The starting design is a 125-residue nanobody directed at a DUF6894 domain-containing protein from Bradyrhizobium. All structures and binding outcomes here are computed, not measured.

Target sequence: MMIRYFFDIRDDQELYPDEDGIEFSTQREAEMEAAHTLAGLARDLAGQEDRPDVAVEVRTEAGRLFQAALIFEANRSK

Starting nanobody: DVQLVESGGGLVQPGGSLRLSCAASGFVNRYAVFGWFRQAPGKEREFIGAIYLIGDSTYYADSEQGRFTISRDNSKNTLYLQMNSLRPEDTAVYYCAKNKTPAYGRFKAENFKYWGQGTLVTVSS

Predicted structure:
């Protein structure tokens, strides 16, 4: 059984919706996809002067499920 | 919506070079990924490489032999495919495409939503 997962990108205050999604048979696969995407974003953002906090927010047609986020905070902030 | 228009295809002799262009119009966010694909007669679309707008990072298919280079002109919303040392087996319709999801490392055609109409490259003596 395949379920369609949508991988939205959020940075700071902007949301960039995933319009079509990807089908997976397990949520574990969607979790791995979100982590893989965040790792790629982190790598590419590392060299940028503008390094926003970024999240991959995962949803299905039933609603939001989870997110993977990269938060750059100095020391003991938060 | 995004609209993609490839150009620069044509007839070239073996060993020659060709630079393809892909003009993108419409809204393109900073997390967009553009890919180059090709489709030879009777074959499925084959991934060549991709460029991520963040940092202009490029990724090439494992089968790529270093003859093709992807680049981008930040000021013109245009991406390029520089093809060198062309061979008859490079004959194909070349497509540029834009992702529909921000899926790093997933470069199958199904992961791209917006496609150009293609530009034909023929490598023949």
């Amino acid at each position: 059984m395949m379920i369609r997962y949508f991988f939205d990108i959020r940075d700071d205050q902007e949301l960039y919706p995933d319009e079509d999604g990807i089908e997976f048979s397990t949520q574990r696969e969607a979790e791995m996809e979100a982590a893989h995407t965040l790792a790629g974003l982190a790598r590419d953002l590392a060299g940028q002067e503008d390094r926003p906090d970024v999240a991959v927010e995962v949803r299905t047609e039933a609603g939001r499920l989870f997110q993977a986020a990269l938060i750059f905070e100095a020391n003991r902030s938060k | 919506d995004v609209q993609l228009v490839e150009s620069g295809g044509g007839l070239v002799q073996p060993g020659g070079s060709l630079r393809l262009s892909c003009a993108a119009s419409g809204f393109v966010n900073r997390y967009a990924v553009f890919g180059w694909f090709r489709q030879a007669p009777g074959k499925e679309r084959e991934f060549i490489g991709a460029i991520y707008l963040i940092g202009d990072s490029t990724y090439y298919a494992d089968s790529e032999q270093g003859r093709f280079t992807i680049s981008r002109d930040n000021s013109k919303n245009t991406l390029y495919l520089q093809m060198n040392s062309l061979r008859p087996e490079d004959t194909a319709v070349y497509y540029c495409a834009k992702n529909k999801t921000p899926a790093y490392g997933r470069f199958k055609a199904e992961n791209f939503k917006y496609w150009g109409q293609g530009t034909l490259v023929t490598v023949s003596s």

Numbering is sequential along each chain and follows no antibody scheme. In CDR1, Tyr31 lies against the target's Ile9, Tyr16 and Leu41 and hydrogen-bonds to its Asp11. In CDR2, Ile54, Ser57 and Tyr59 meet a helical stretch of the target, Arg43 to Leu45. CDR3 lays Tyr104 along the helical face, while its Arg106 and Lys113 form salt bridges with acidic target residues.

## Variant 1: position 104

The tyrosine 104 to glutamate variant is a weaker predicted binder than the starting design, which remains the incumbent. Tyrosine covers the target's Thr37, Gly40 and Leu41 and hydrogen-bonds to Asp44. The variant has no reliable pose, but glutamate would plausibly forfeit that packing and repel the aspartate.

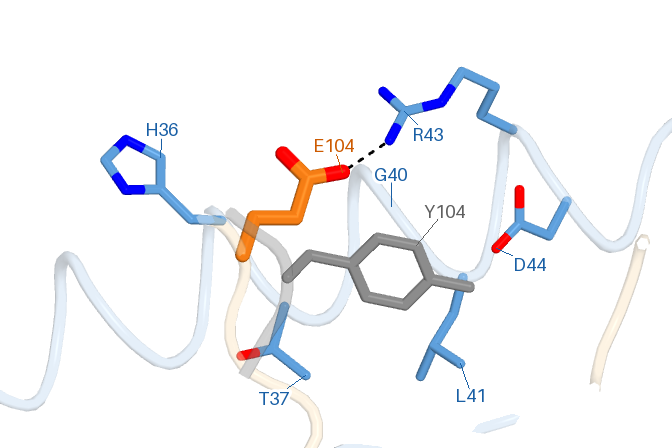
Tyrosine 104 (gray) to glutamate (orange), with target residues including Thr37, Leu41 and Asp44 in blue. The close-ups each come from a single predicted structure, whose polar contacts are dashed; only those that persist from model to model count as bonds in the text.

## Variant 2: position 100

With lysine 100 changed to histidine, the modelled interaction keeps about the strength of the incumbent, which stays. Lysine touches the target's Asp20 but sits near its positive Arg4; histidine rests against its Glu19 instead. Relieving the like-charge pairing brings no evident net gain.

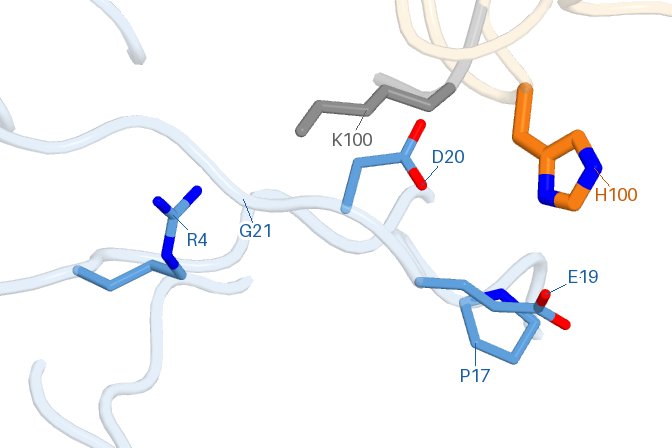
Lysine 100 to histidine, near target Arg4, Glu19 and Asp20.

## Variant 3: position 31

For predicted binding, tyrosine 31 to arginine is strongly detrimental. The variant cannot be placed with confidence. Although arginine could pair with the target's Asp11, it probably replaces an aromatic ring poorly among target Ile9, Tyr16 and Leu41.

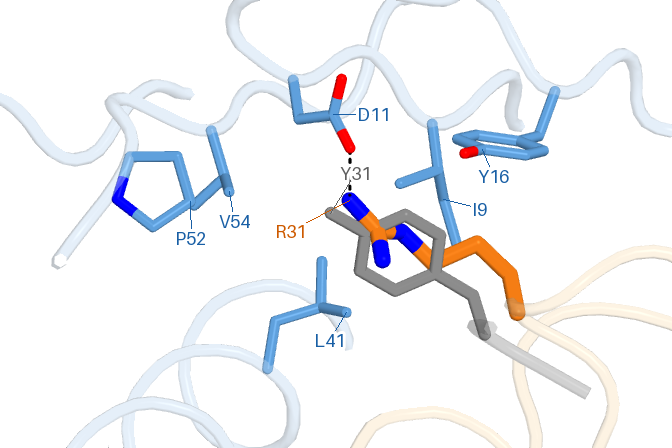
Tyrosine 31 to arginine, among target Ile9, Asp11, Tyr16 and Leu41.

## Variant 4: positions 30 and 31

Combining arginine 30 to lysine with tyrosine 31 to tryptophan gives a weaker predicted binder than the incumbent. Position 30 moves its salt bridge from target Asp50 to Asp11. Tryptophan reaches the target's Val54 but lacks the hydrogen bond to Asp11, and binder Ile54 leaves target Asp44 and Leu45. The larger ring may disturb how CDR2 sits.

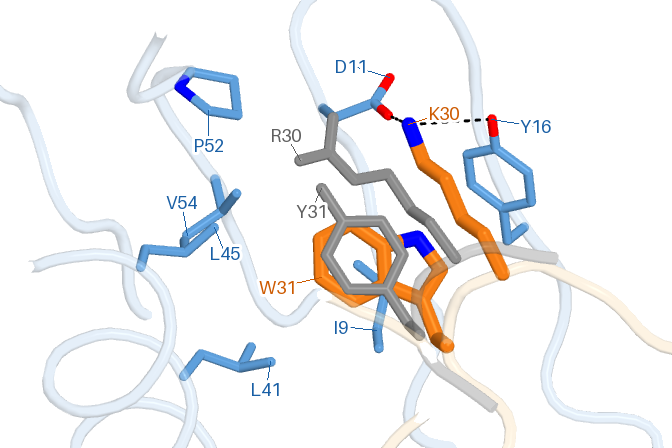
Tyrosine 31 to tryptophan and arginine 30 to lysine, near target Asp11, Tyr16 and Val54.

## Variant 5: position 101

Threonine 101 to phenylalanine leaves the computed interaction about as strong as the incumbent's and is not retained. The ring keeps contact with target Asp18 and exchanges Gly21 for Ile9. There appears to be room here, but little reward for hydrophobic bulk.

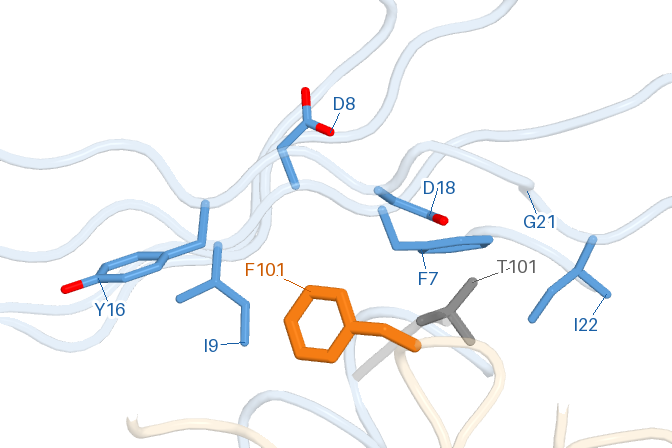
Threonine 101 to phenylalanine, near target Ile9, Asp18 and Gly21.

## Variant 6: positions 31 and 104

Together, tyrosine 31 to methionine and tyrosine 104 to asparagine are strongly detrimental to predicted binding. No dependable pose emerges. Removing both rings, along with their hydrogen bonds to target Asp11 and Asp44, is the likely cause, though the two effects cannot be separated.

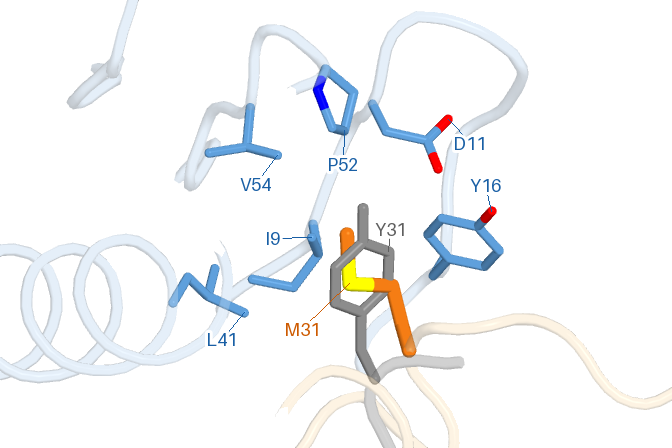
Tyrosine 31 to methionine, among target Ile9, Asp11, Tyr16 and Leu41.

## Variant 7: position 54

The isoleucine 54 to leucine variant is a stronger predicted binder and becomes the incumbent. Leucine still lies against target Asp44 and Leu45, and a backbone hydrogen bond to Gln48 appears. Binder Arg106 also switches its salt bridge from target Glu33 to Asp18, so the gain may not be wholly local.

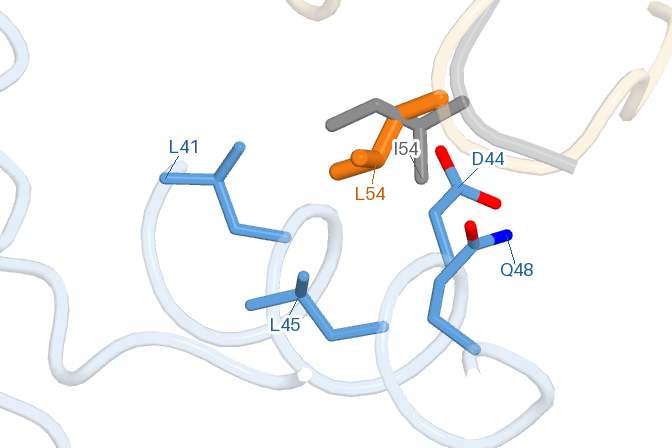
Isoleucine 54 to leucine, beside target Asp44, Leu45 and Gln48.

## Variant 8: positions 55 and 114

With glycine 55 to tyrosine and tyrosine 114 to arginine, the modelled interaction roughly matches the incumbent's, and neither is kept. Where glycine only grazes the target, tyrosine meets its Leu45 and Gln48. The pose shifts, however, and binder Leu54 loses its contact with target Asp44 and its bond to Gln48, perhaps cancelling the benefit. Neither residue at 114 engages the target steadily.

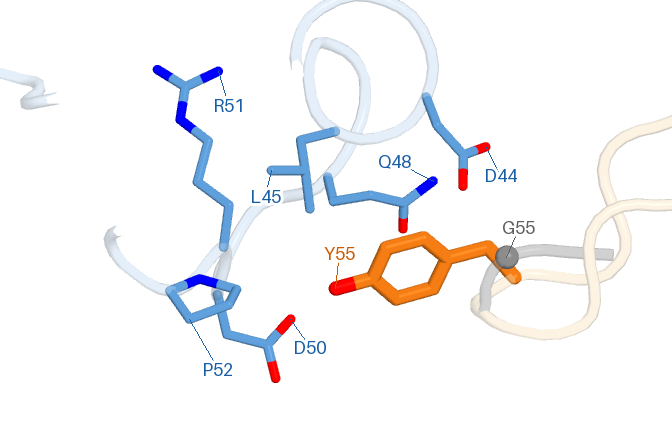
Glycine 55 to tyrosine, near target Leu45 and Gln48, with the old binder overlaid on the new pose.

## Variant 9: positions 54 and 101

Leucine 54 to valine with threonine 101 to arginine is beneficial for predicted binding, and both carry forward. Valine holds target Asp44 and Leu45 without the bond to Gln48. Arginine gives up threonine's hydrogen bond to the target's Pro17 backbone, but extends along Asp18, Gly21 and Ile22 and forms a salt bridge with Glu33, to which binder Arg106 also returns. Positive charge plausibly suits this acidic patch, although neither substitution is tested alone.

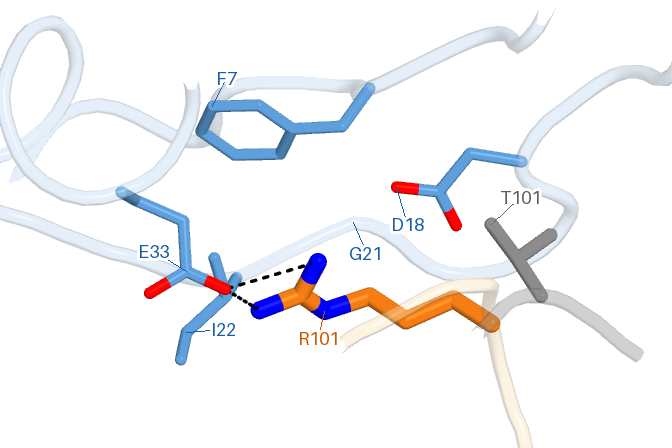
Threonine 101 to arginine, near target Asp18, Ile22 and Glu33, with the old binder overlaid on the new pose.

## Variant 10: position 103

Set against the incumbent, the alanine 103 to leucine variant is a weaker predicted binder. Alanine just brushes target Glu33 and Thr37, and leucine finds no stable partner. The contacts do not explain the loss.

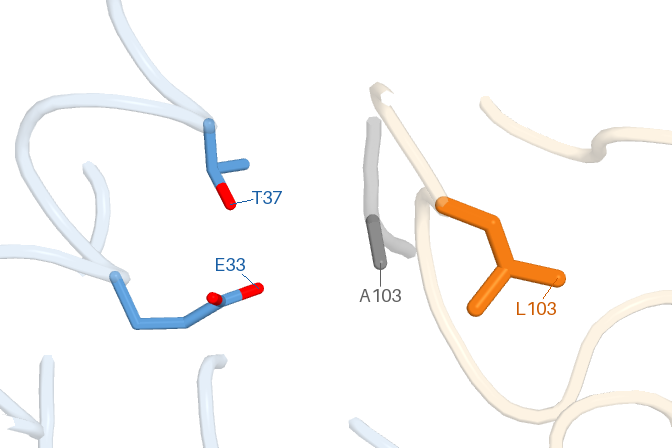
Alanine 103 to leucine, near target Glu33 and Thr37.

## Variant 11: positions 29, 55 and 101

With asparagine 29 to leucine, glycine 55 to asparagine and arginine 101 to glutamate, the computed interaction loses much of its strength. The pose is uncertain. Charge reversal near target Asp18 and Glu33 is a likely contributor, but changes beside target Tyr16 (position 29) and Asp44 (position 55) may also matter.

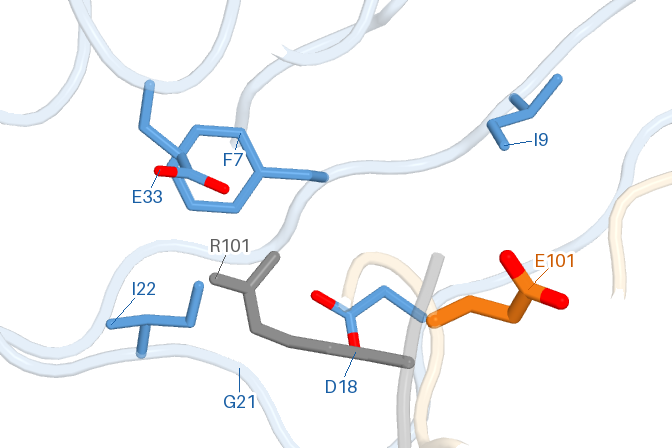
Arginine 101 to glutamate, near target Asp18, Ile22 and Glu33.

## Variant 12: position 57

For predicted binding, serine 57 to tyrosine is strongly detrimental. Serine hydrogen-bonds to target Asp44, whereas tyrosine leans on Arg43 and loses that bond. Both carry a hydroxyl, but apparently only the short side chain positions it for the aspartate.

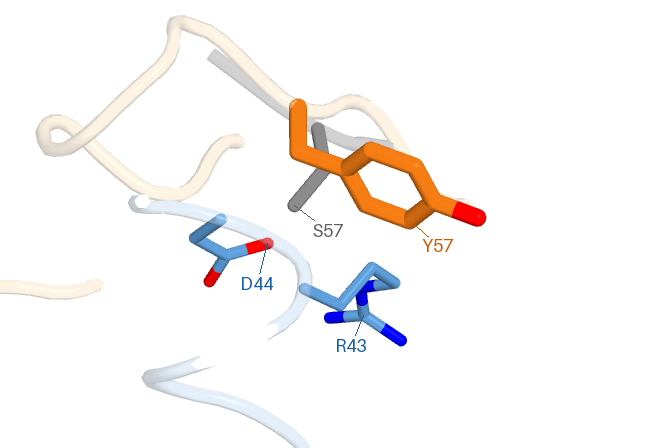
Serine 57 to tyrosine, beside target Arg43 and Asp44.

## Variant 13: position 30

The arginine 30 to lysine variant is predicted to bind about as well as the incumbent, which stays. A salt bridge to target Asp50 gives way to one with Asp11 and contact with Tyr16. Either acid seems an adequate partner.

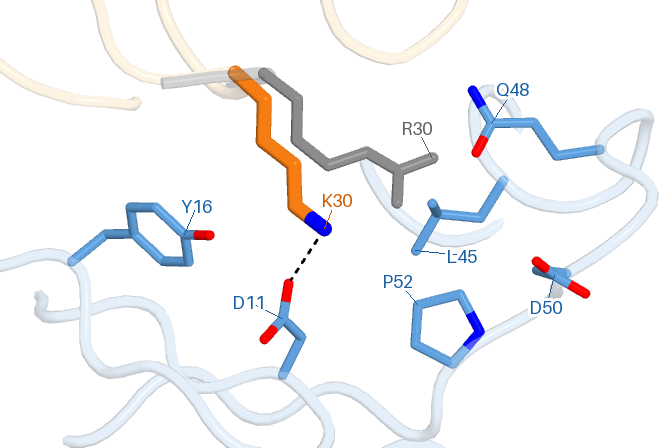
Arginine 30 to lysine, near target Asp11, Tyr16 and Asp50.

## Variant 14: positions 101 to 103

With arginine 101 to threonine, proline 102 to valine and alanine 103 to leucine, the modelled interaction gains strength, and all three enter the incumbent. Threonine surrenders the salt bridge to target Glu33 but touches Phe7 and hydrogen-bonds to Asp18 and the Gly21 backbone. Valine keeps proline's contact with target Ile9, and leucine now rests against Glu33.

The same leucine is unfavorable alone in variant 10, so its effect appears to depend on its neighbors. Replacing the rigid proline may let the loop settle differently, though no variant isolates that substitution.

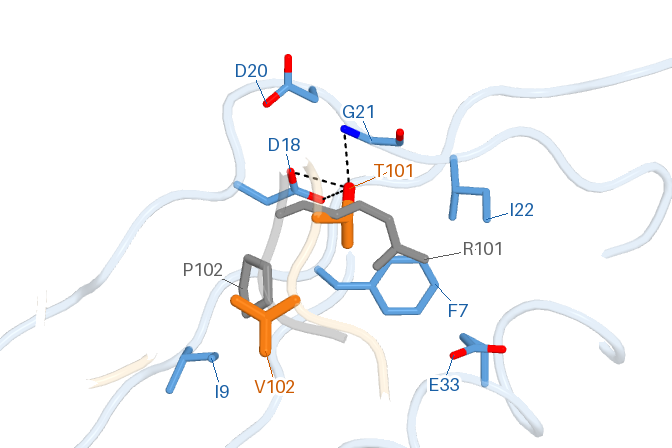
Arginine 101 to threonine and proline 102 to valine, near target Phe7, Ile9, Asp18 and Gly21.

## Variant 15: positions 29 and 57

Asparagine 29 to methionine with serine 57 to arginine is strongly detrimental to predicted binding. Methionine loses asparagine's contact with target Tyr16. Arginine replaces serine's hydrogen bond to target Asp44 with a salt bridge, but presses against the positive Arg43. As in variant 12, a large residue at 57 may fit poorly.

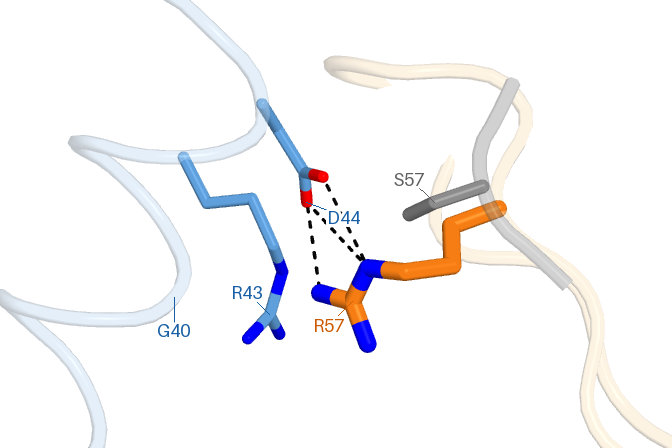
Serine 57 to arginine, beside target Gly40, Arg43 and Asp44.

## Variant 16: positions 31 and 55

The variant carrying tyrosine 31 to tryptophan and glycine 55 to asparagine is a far weaker predicted binder than the incumbent. Tryptophan keeps the bond to target Asp11 and adds the target's Leu45 and Val54, while asparagine bonds to its Asp44 backbone. Yet the binder's own Val54 loses target Asp44 and Leu45. This echoes variant 4 and suggests that added bulk displaces useful packing.

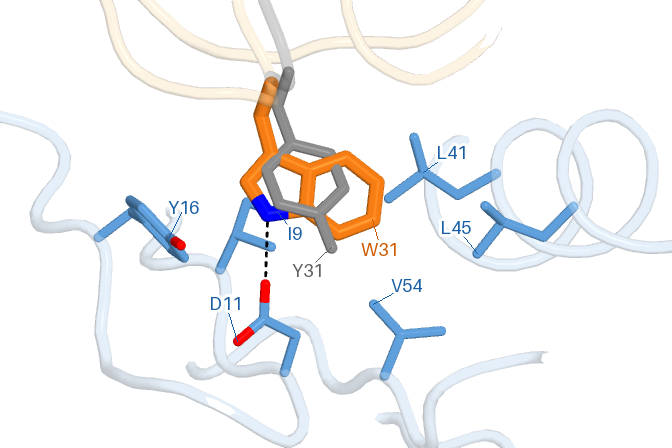
Tyrosine 31 to tryptophan, among target Asp11, Tyr16, Leu45 and Val54.

## Variant 17: position 31

With tyrosine 31 to arginine made on the present incumbent, the computed interaction loses a great deal of strength. As in variant 3, no trustworthy pose results. The revised CDR2 and CDR3 apparently cannot compensate for losing the ring against target Ile9, Tyr16 and Leu41.

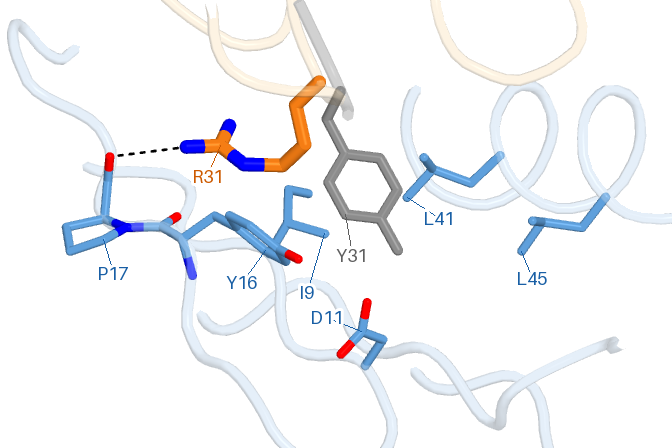
Tyrosine 31 to arginine, near target Ile9, Asp11, Tyr16 and Leu41.

## Variant 18: position 30

Arginine 30 to lysine is neutral for predicted binding and is not adopted. In this incumbent, arginine already pairs with target Asp11 and lies against Tyr16. Lysine does the same, suggesting that either long, positive side chain serves.

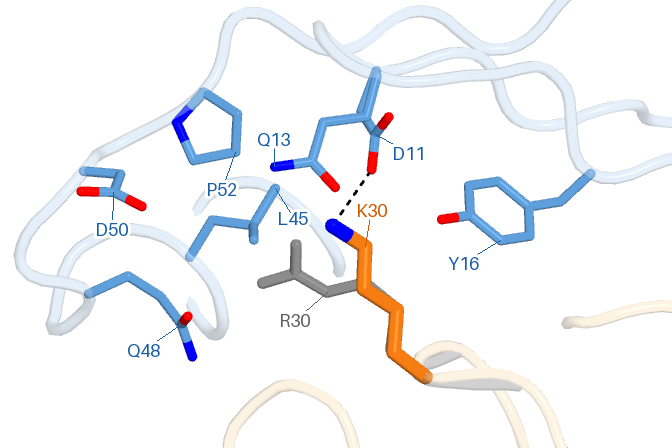
Arginine 30 to lysine, beside target Asp11 and Tyr16.

## Variant 19: positions 55 and 104

Glycine 55 to alanine with tyrosine 104 to phenylalanine yields a weaker predicted binder than the incumbent. Alanine touches target Asp44, while binder Val54 loses its backbone bond to target Gln48. Phenylalanine stays on target Thr37 and Gly40, with backbone bonds to His36 and Thr37, but loses Leu41 and Asp44. The missing hydroxyl is a plausible cause, though alanine may contribute.

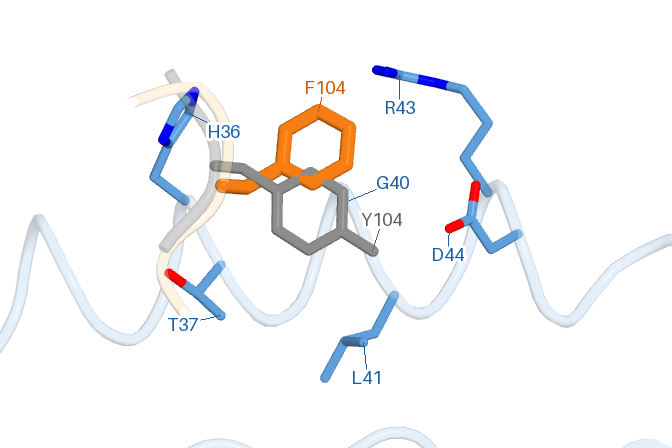
Tyrosine 104 to phenylalanine, along target Thr37, Gly40, Leu41 and Asp44.

## The final design

Variant 14 is the best overall and is predicted to bind far better than the start. Its net substitutions are isoleucine 54 to valine, proline 102 to valine and alanine 103 to leucine.

Final sequence: DVQLVESGGGLVQPGGSLRLSCAASGFVNRYAVFGWFRQAPGKEREFIGAIYLVGDSTYYADSEQGRFTISRDNSKNTLYLQMNSLRPEDTAVYYCAKNKTVLYGRFKAENFKYWGQGTLVTVSS

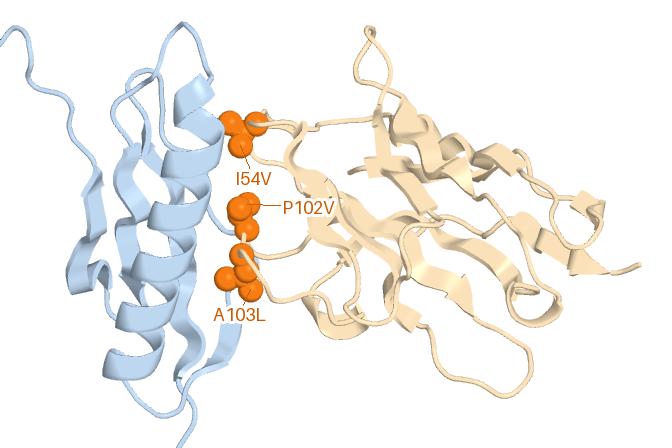
The final complex, with the target pale blue, the binder pale orange and side chains that differ from the start as orange spheres.

The predictions favor tyrosines at binder positions 31 and 104, each covering a largely nonpolar patch while hydrogen-bonding to a target aspartate, Asp11 and Asp44 respectively. In CDR2 they favor an aliphatic residue at 54 against target Leu45 and a small hydrogen-bond donor, serine, at 57. No variant replacing binder Gly55 improves on it.

In CDR3 they favor Thr101, Val102 and Leu103 as a set, with Arg106 and Lys113, never varied, facing target Glu33 and Asp20. Binder position 30 accepts arginine or lysine. The predictions argue against replacing either key tyrosine, enlarging position 57, adding Leu103 alone, or placing negative charge beside the target's acids.